# Engineering an antibody Fv against an IS200/IS605 family transposase

The target was an IS200/IS605 family transposase from Oscillatoriophycideae, a group of cyanobacteria. Its binding site consisted mostly of loops, with a short stretch of helix.

Target sequence: MARSLRAFAHSFCSIQIHMVFVTKYRHPVLTEQIESDLIELCRSICAKNRSYLIEAKADLEMKDHLHLLIDLAPDVAVSKIANTMKTVTSREIRKRYGAELKPYYWKPVFWKRGYCAVSGGGASLEVIKSYIQSQGKDD

Starting Fv: VH: QVQLVQSGAEVKKPGSSVKVSCKASGYTFTDYVMHWVRQAPGQGLEWIGVIDPEYDAPAYNQKFKGRATITADKSTSTAYMELSSLRSEDTAVYYCARALSQYWDTLFAMGVWGQGTLVTVSS VL: QIQLTQSPSSLSASVGDRVTITCSASSSVKYMYWYQQKPGKAPKAWIYKTNKLVSGVPSRFSGSGSGTDYTLTISSLQPEDFATYYCQQYSPPSVTFGGGTKVEIK

In silico complex, binder last:
Amino acid sequence: MARSLRAFAHSFCSIQIHMVFVTKYRHPVLTEQIESDLIELCRSICAKNRSYLIEAKADLEMKDHLHLLIDLAPDVAVSKIANTMKTVTSREIRKRYGAELKPYYWKPVFWKRGYCAVSGGGASLEVIKSYIQSQGKDD
Amino acid sequence: QVQLVQSGAEVKKPGSSVKVSCKASGYTFTDYVMHWVRQAPGQGLEWIGVIDPEYDAPAYNQKFKGRATITADKSTSTAYMELSSLRSEDTAVYYCARALSQYWDTLFAMGVWGQGTLVTVSS
Amino acid sequence: QIQLTQSPSSLSASVGDRVTITCSASSSVKYMYWYQQKPGKAPKAWIYKTNKLVSGVPSRFSGSGSGTDYTLTISSLQPEDFATYYCQQYSPPSVTFGGGTKVEIK
């Protein structure tokens, strides 16, 4: 999907970031219902940060990671929007789905620590794939 | 290589407390949960509890709630299990055991074990 | 709390024998885990997720089962297999072990 340039004050930008969050312990908890809520939350967070959520999708097979494609405003730090998304989505999903998550978590946690964020282009998918595969790797 | 090295054997009087340490090396301490399991002489295995060191978040076998305290020190990569109000039936070898992997379906598979700490409770 | 009953509690067998150990749960569990323990040593993880061998475990070992009934099988017993085997389950908040099955030389 091609995105056109967007105007920000006296400049035009299209800064696309691929981003991935992985569930703590890689629990397969990203159901269709939770995915829908995550997309809603991430879209709202992007809008509040003058950015645009292009795509968001949970893994259909493992249900343990969320892939995002964001058109990021040039003055928004990648780490800021990532941390905001993880904090807000963790809080809201645990609030909405506490009973369903209880068998998987004995502490108020949802996401594994960290995230992957890569600027756009074909090579970014391979970097993301490697990151996902490495999460939870034994020593 | 991954290692769990436990503190030495202890002899305790009834009513006292014991605190067993488990120093981890060869992996990132906060990435794996740590279990505590005991084995009385000639007996089977009994789960005491678990801690996630990233969040300092213990969970306990209900049998030991109120007597067991499981903690972790991230700065020294060391887990601790303290058992209070000791009785003779608490005489056992106490093991720490790291989860087999970080994945949910092996979180309670106890993959790497310490050498064990004999705690003897006698009057 | 889910109780696990292992059967038999002990058995004697000869090298080359096929050995089967059973583990019955008081209610349905998703996975069974198995440990091997030799005298004076810590247990070793042996089988996880019912039928997966821990790295380094010989292929003569296998696990199977579902629901309440699980087995560990040794297709051709070797001298190094004489040990006590424990089953273990996790169904939050329940973590329990079976009583063990001691496999001895006949």

Binder residues are marked HC (heavy chain) or LC (light chain) and numbered sequentially along each chain; unmarked residues belong to the target. The site included the K24 to P28 loop, helical P103, nearby W106, K107 and R113, and the tail from Q135 to D139. Each variant was compared with its parent, the best design so far. All structures and changes in binding were computed rather than measured.

## 1. HC D52E + A57P + P58E + W104L

Due to these four mutations, the predicted interaction was severely undermined. In the parent, HC D52 in CDR-H2 formed a salt bridge with K24 and a hydrogen bond to Y25. HC A57 made a backbone hydrogen bond to W106, HC P58 grazed W106, and HC W104 in CDR-H3 lay against H27 and P28. The variant could not be placed reliably, and no single mutation could be blamed.

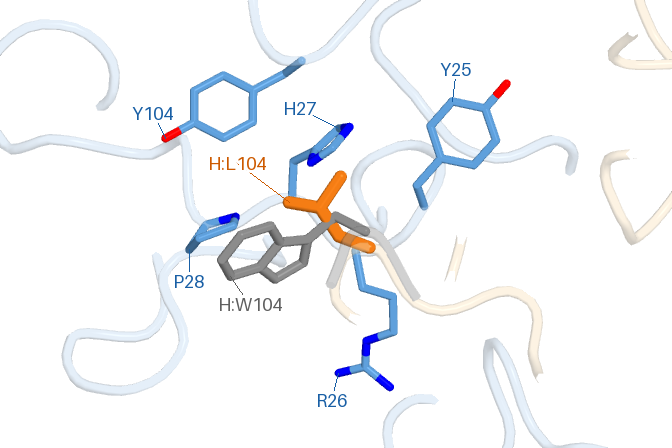
HC W104L near target Y25, H27 and P28, with the variant laid onto the parent's pose (old side chain gray, new orange, target blue). Dashes in these pictures mark polar contacts in a single prediction; only those that persist from model to model count as bonds in the text.

## 2. HC Y103I

Of the parent and the HC Y103I variant, the better predicted binder was the variant. Like tyrosine, isoleucine at this CDR-H3 position rested against R26 and G136. Neighbouring HC Q102 shifted its packing from G136 to Y25, and HC V50 gained contact with W106, suggesting that the smaller side chain let the interface settle differently. This variant became the parent.

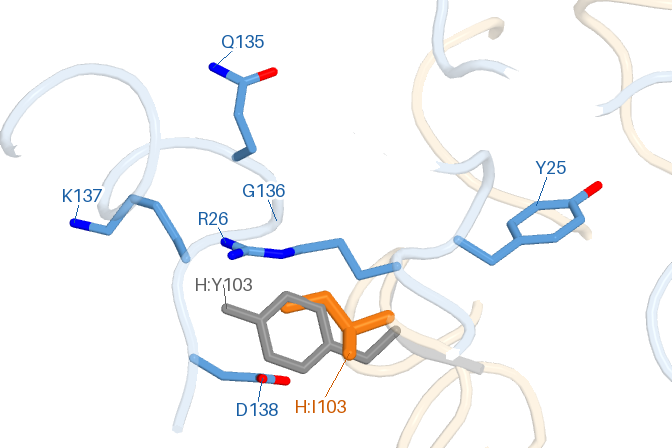
HC Y103I with target R26 and G136.

## 3. HC A57E + S101N + I103R + T106H

With these mutations, predicted binding moved downward. HC R103 formed a salt bridge with D138 but brought its positive charge close to R26. HC N101 and HC H106 lacked their predecessors' hydrogen bonds to D138, although HC N101 bonded to the K137 backbone. HC E57 lost the backbone bond to W106. Repulsion and lost bonds may together have outweighed the gains.

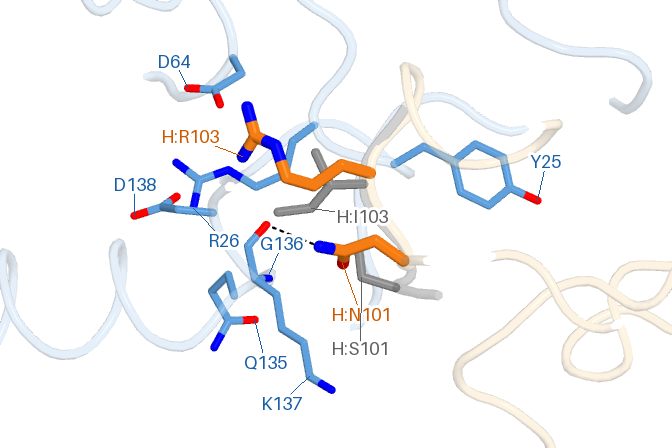
HC I103R + S101N with target R26, K137 and D138.

## 4. HC I103E

HC I103E was expected to compromise binding. Glutamate lay against G136 and K137 but lost contact with R26, despite their opposite charges, and HC Q102 left Y25. Nonpolar packing against arginine's long side chain was apparently more useful here than a negative charge.

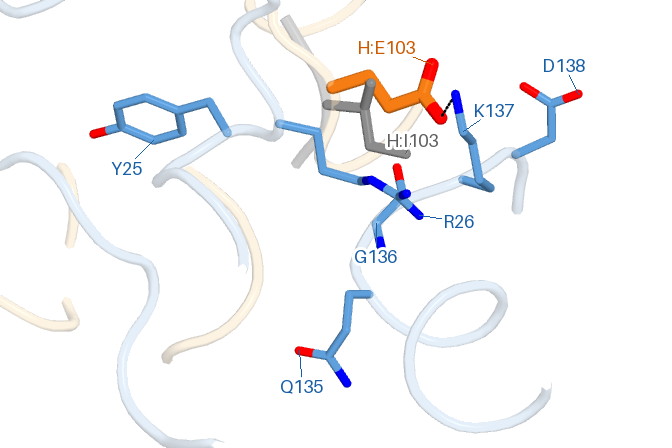
HC I103E with target R26, G136 and K137.

## 5. HC W104V

The model suggested that HC W104V left affinity far lower than before. Tryptophan had paired its backbone with that of Y25, hydrogen-bonded to the R26 backbone and covered H27 and P28. With valine, no dependable binding arrangement emerged. Its short, β-branched side chain cannot form hydrogen bonds and may have fitted this loop poorly.

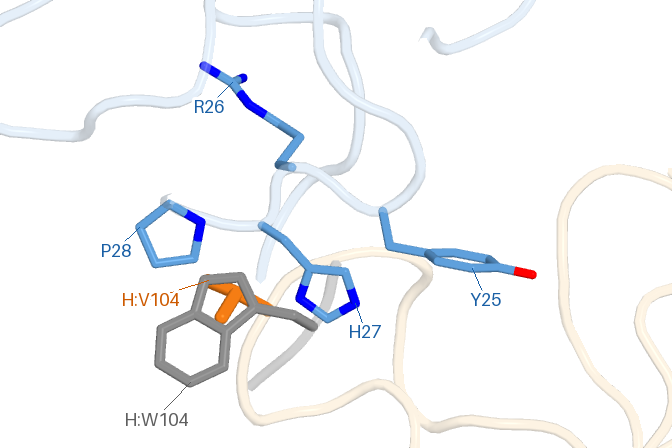
HC W104V with target Y25, R26, H27 and P28.

## 6. HC A57V + I103Y + W104Y and LC T50N

This combination undermined the modelled interaction. HC V57 kept alanine's contacts, HC Y104 retained the backbone pairing with Y25 but lost the bond to R26, and HC Y103 reached further along the tail. LC position 50 made no lasting contact in either form. HC Q102 moved from Y25 back to G136, consistent with reversal of the earlier isoleucine benefit, although that effect was not isolated.

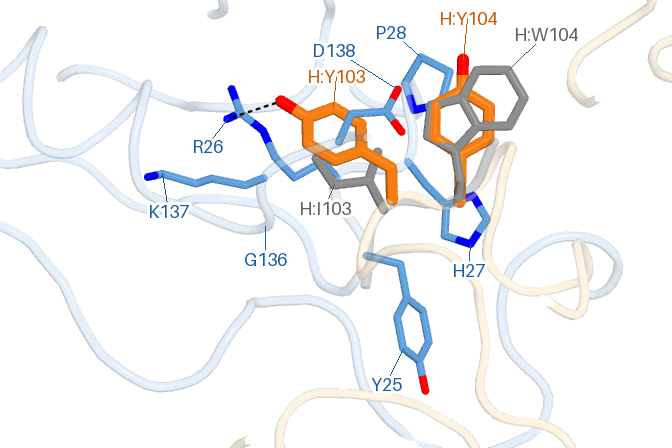
HC I103Y + W104Y with target Y25 to P28 and G136 to D138.

## 7. HC L107T

Between the parent and HC L107T, the prediction strongly favored the parent. This CDR-H3 leucine touched both Y25 and W106, linking two parts of the site, whereas the variant had no trustworthy bound structure. Threonine was probably too short and polar for this aromatic surface.

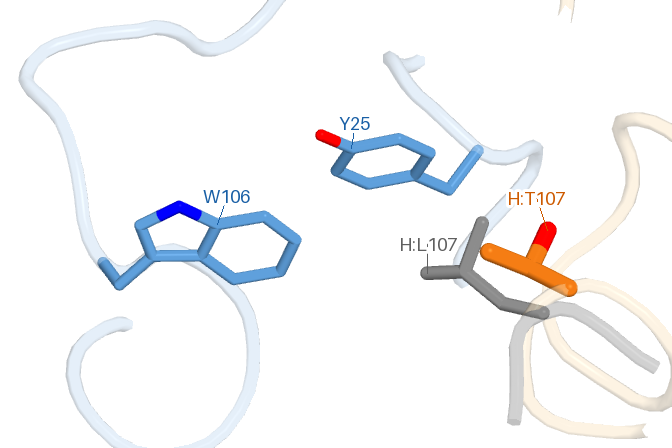
HC L107T with target Y25 and W106.

## 8. HC P58I

With HC P58I, predicted binding moved in neither direction. Both residues only brushed W106, so this CDR-H2 side chain seemed to contribute little. New packing between HC A57 and W106 brought no clear benefit, and the parent was retained.

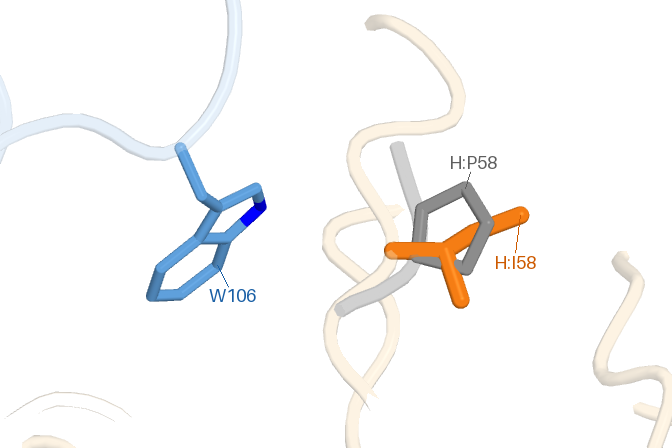
HC P58I with target W106.

## 9. HC Y55E

HC Y55E was expected to improve binding. The CDR-H2 tyrosine had rested against K24 and V109. Glutamate formed salt bridges with K24, K107 and R113 and a backbone hydrogen bond to K107, while HC E54 gained a backbone bond to R113. A carboxylate probably complemented this basic patch better than a neutral ring. The mutation was carried forward.

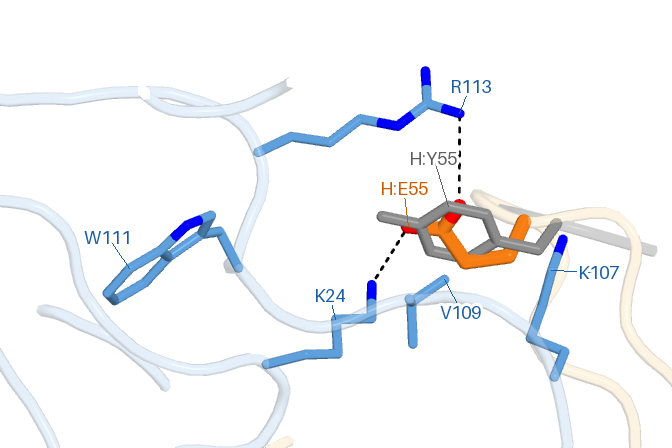
HC Y55E with target K24, K107, V109 and R113.

## 10. HC Q102M + W104D and LC Y90V + P92Y

The model suggested that these mutations left affinity higher than before. HC M102 kept glutamine's contacts and added packing against G136. HC D104 preserved the backbone pairing with Y25 and exchanged contact with P28 for a hydrogen bond to H27, so a large ring was not essential in this setting. In CDR-L3, LC Y92 reached W106 as well as P103, while LC position 90 still lacked a stable contact. Individual contributions could not be separated, and all four mutations entered the parent.

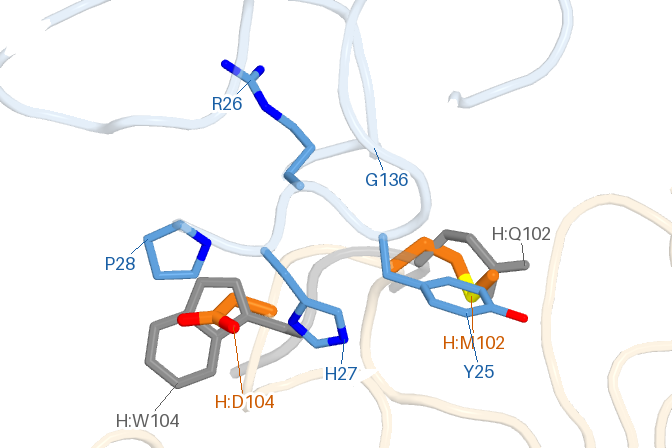
HC W104D + Q102M with target Y25, H27 and G136.

## 11. HC L100R

Due to HC L100R, the computed interaction was greatly weakened. The CDR-H3 leucine had lain against D139, but arginine found no steady partner, even with that acidic residue available. HC M102 also lost its hold on G136, and HC I103 left R26, suggesting a wider disturbance of the loop.

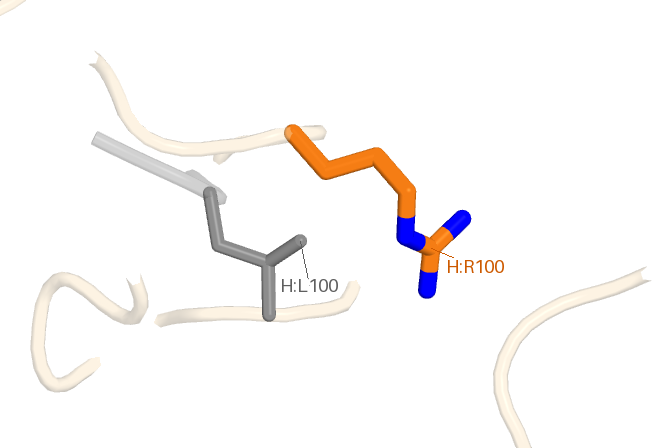
HC L100R, with the parent laid onto the new pose and no target residue close enough to draw.

## 12. HC D31N + I103Y + F108Y and LC Y92P

Of this variant and its parent, the better predicted binder was the parent. HC D31N removed a CDR-H1 salt bridge with K137, and HC Y103 kept R26 but lost G136. HC Y108 only skimmed W106, while LC P92 lost W106 and scarcely reached P103. Any of these losses could have contributed.

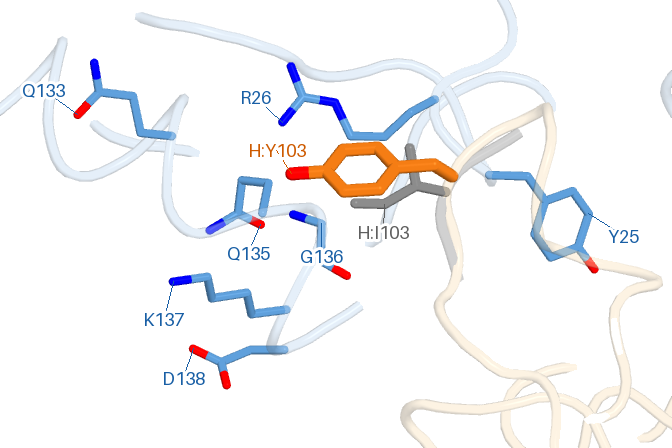
HC I103Y with target R26, G136 and K137.

## 13. HC I103L + D104E and LC Y48P + Y92M

These mutations sent predicted binding sharply downward. HC L103 kept isoleucine's contacts, and LC M92 kept tyrosine's while adding target Y104. HC E104 retained the Y25 backbone pairing but lost the H27 hydrogen bond and lay against P28 instead. The contacts alone did not explain so large a decline. LC Y48P had no stable target contact, but proline there may have strained the framework.

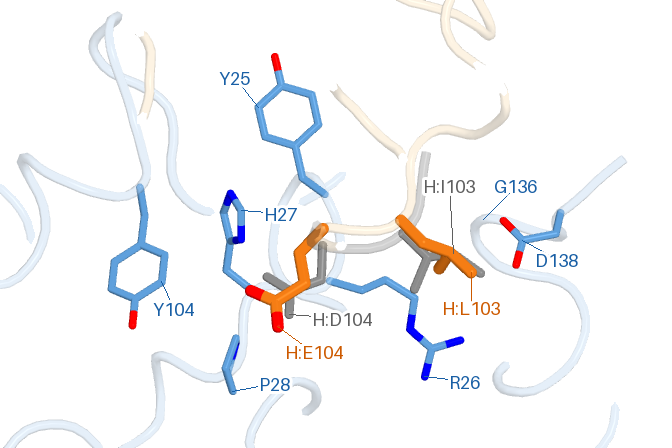
HC I103L + D104E with target R26, H27, P28 and G136.

## 14. HC F108H

HC F108H was expected to compromise binding severely. The CDR-H3 phenylalanine had pressed against W106, whereas the more polar histidine held no persistent contact. Although HC V33 gained contact with W106, HC M102 lost G136 and HC I103 lost R26. The hydrophobic ring probably helped to position the whole loop.

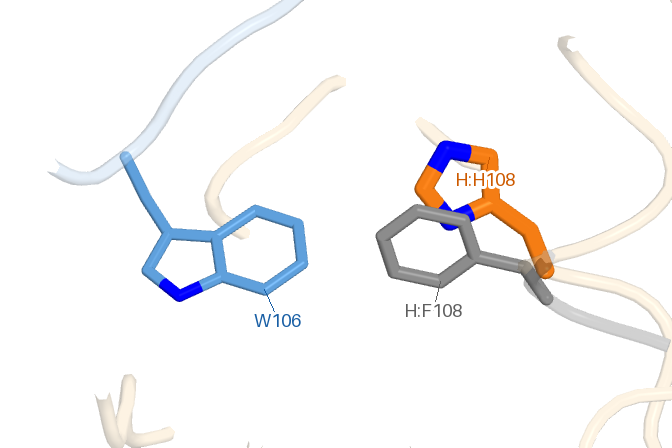
HC F108H with target W106.

## The resulting design and the target's preferences

Variant 10 was the best overall, with far better predicted binding than the start and a confidently modelled interface. It carried HC Y55E + Q102M + Y103I + W104D and LC Y90V + P92Y.

Final Fv: VH: QVQLVQSGAEVKKPGSSVKVSCKASGYTFTDYVMHWVRQAPGQGLEWIGVIDPEEDAPAYNQKFKGRATITADKSTSTAYMELSSLRSEDTAVYYCARALSMIDDTLFAMGVWGQGTLVTVSS VL: QIQLTQSPSSLSASVGDRVTITCSASSSVKYMYWYQQKPGKAPKAWIYKTNKLVSGVPSRFSGSGSGTDYTLTISSLQPEDFATYYCQQVSYPSVTFGGGTKVEIK

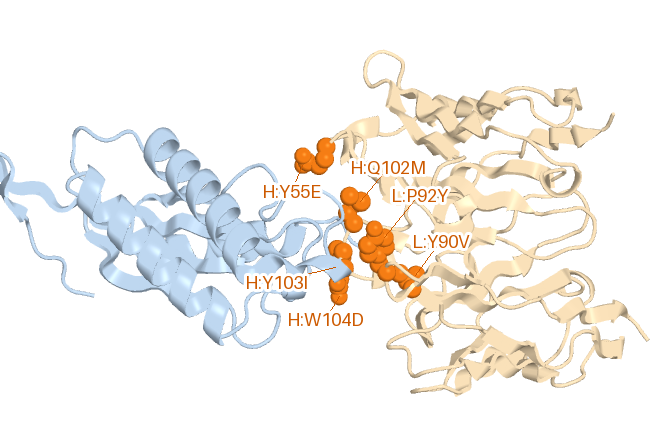
The final complex, with the target pale blue, the binder pale orange and side chains that differ from the start as orange spheres.

The predictions favored acidic side chains at HC 52, 54 and 55, facing the basic patch around K24 and R113. They also favored hydrophobic cover for Y25 and W106, supplied by HC L107 and HC F108, with LC Y92 alongside. Toward R26 and the tail, the preferred residues were nonpolar HC L100, M102 and I103, while HC D31 paired with K137. HC 104 bonded to the Y25 backbone as either tryptophan or aspartate, though aspartate was tested only in combination.

The clearest changes to avoid were polar replacements at HC 107 and 108, arginine at HC 100, valine at HC 104, and tyrosine or a charge at HC 103. Added charge was favored where it formed several salt bridges, but a nearby opposite charge did not by itself justify giving up nonpolar packing.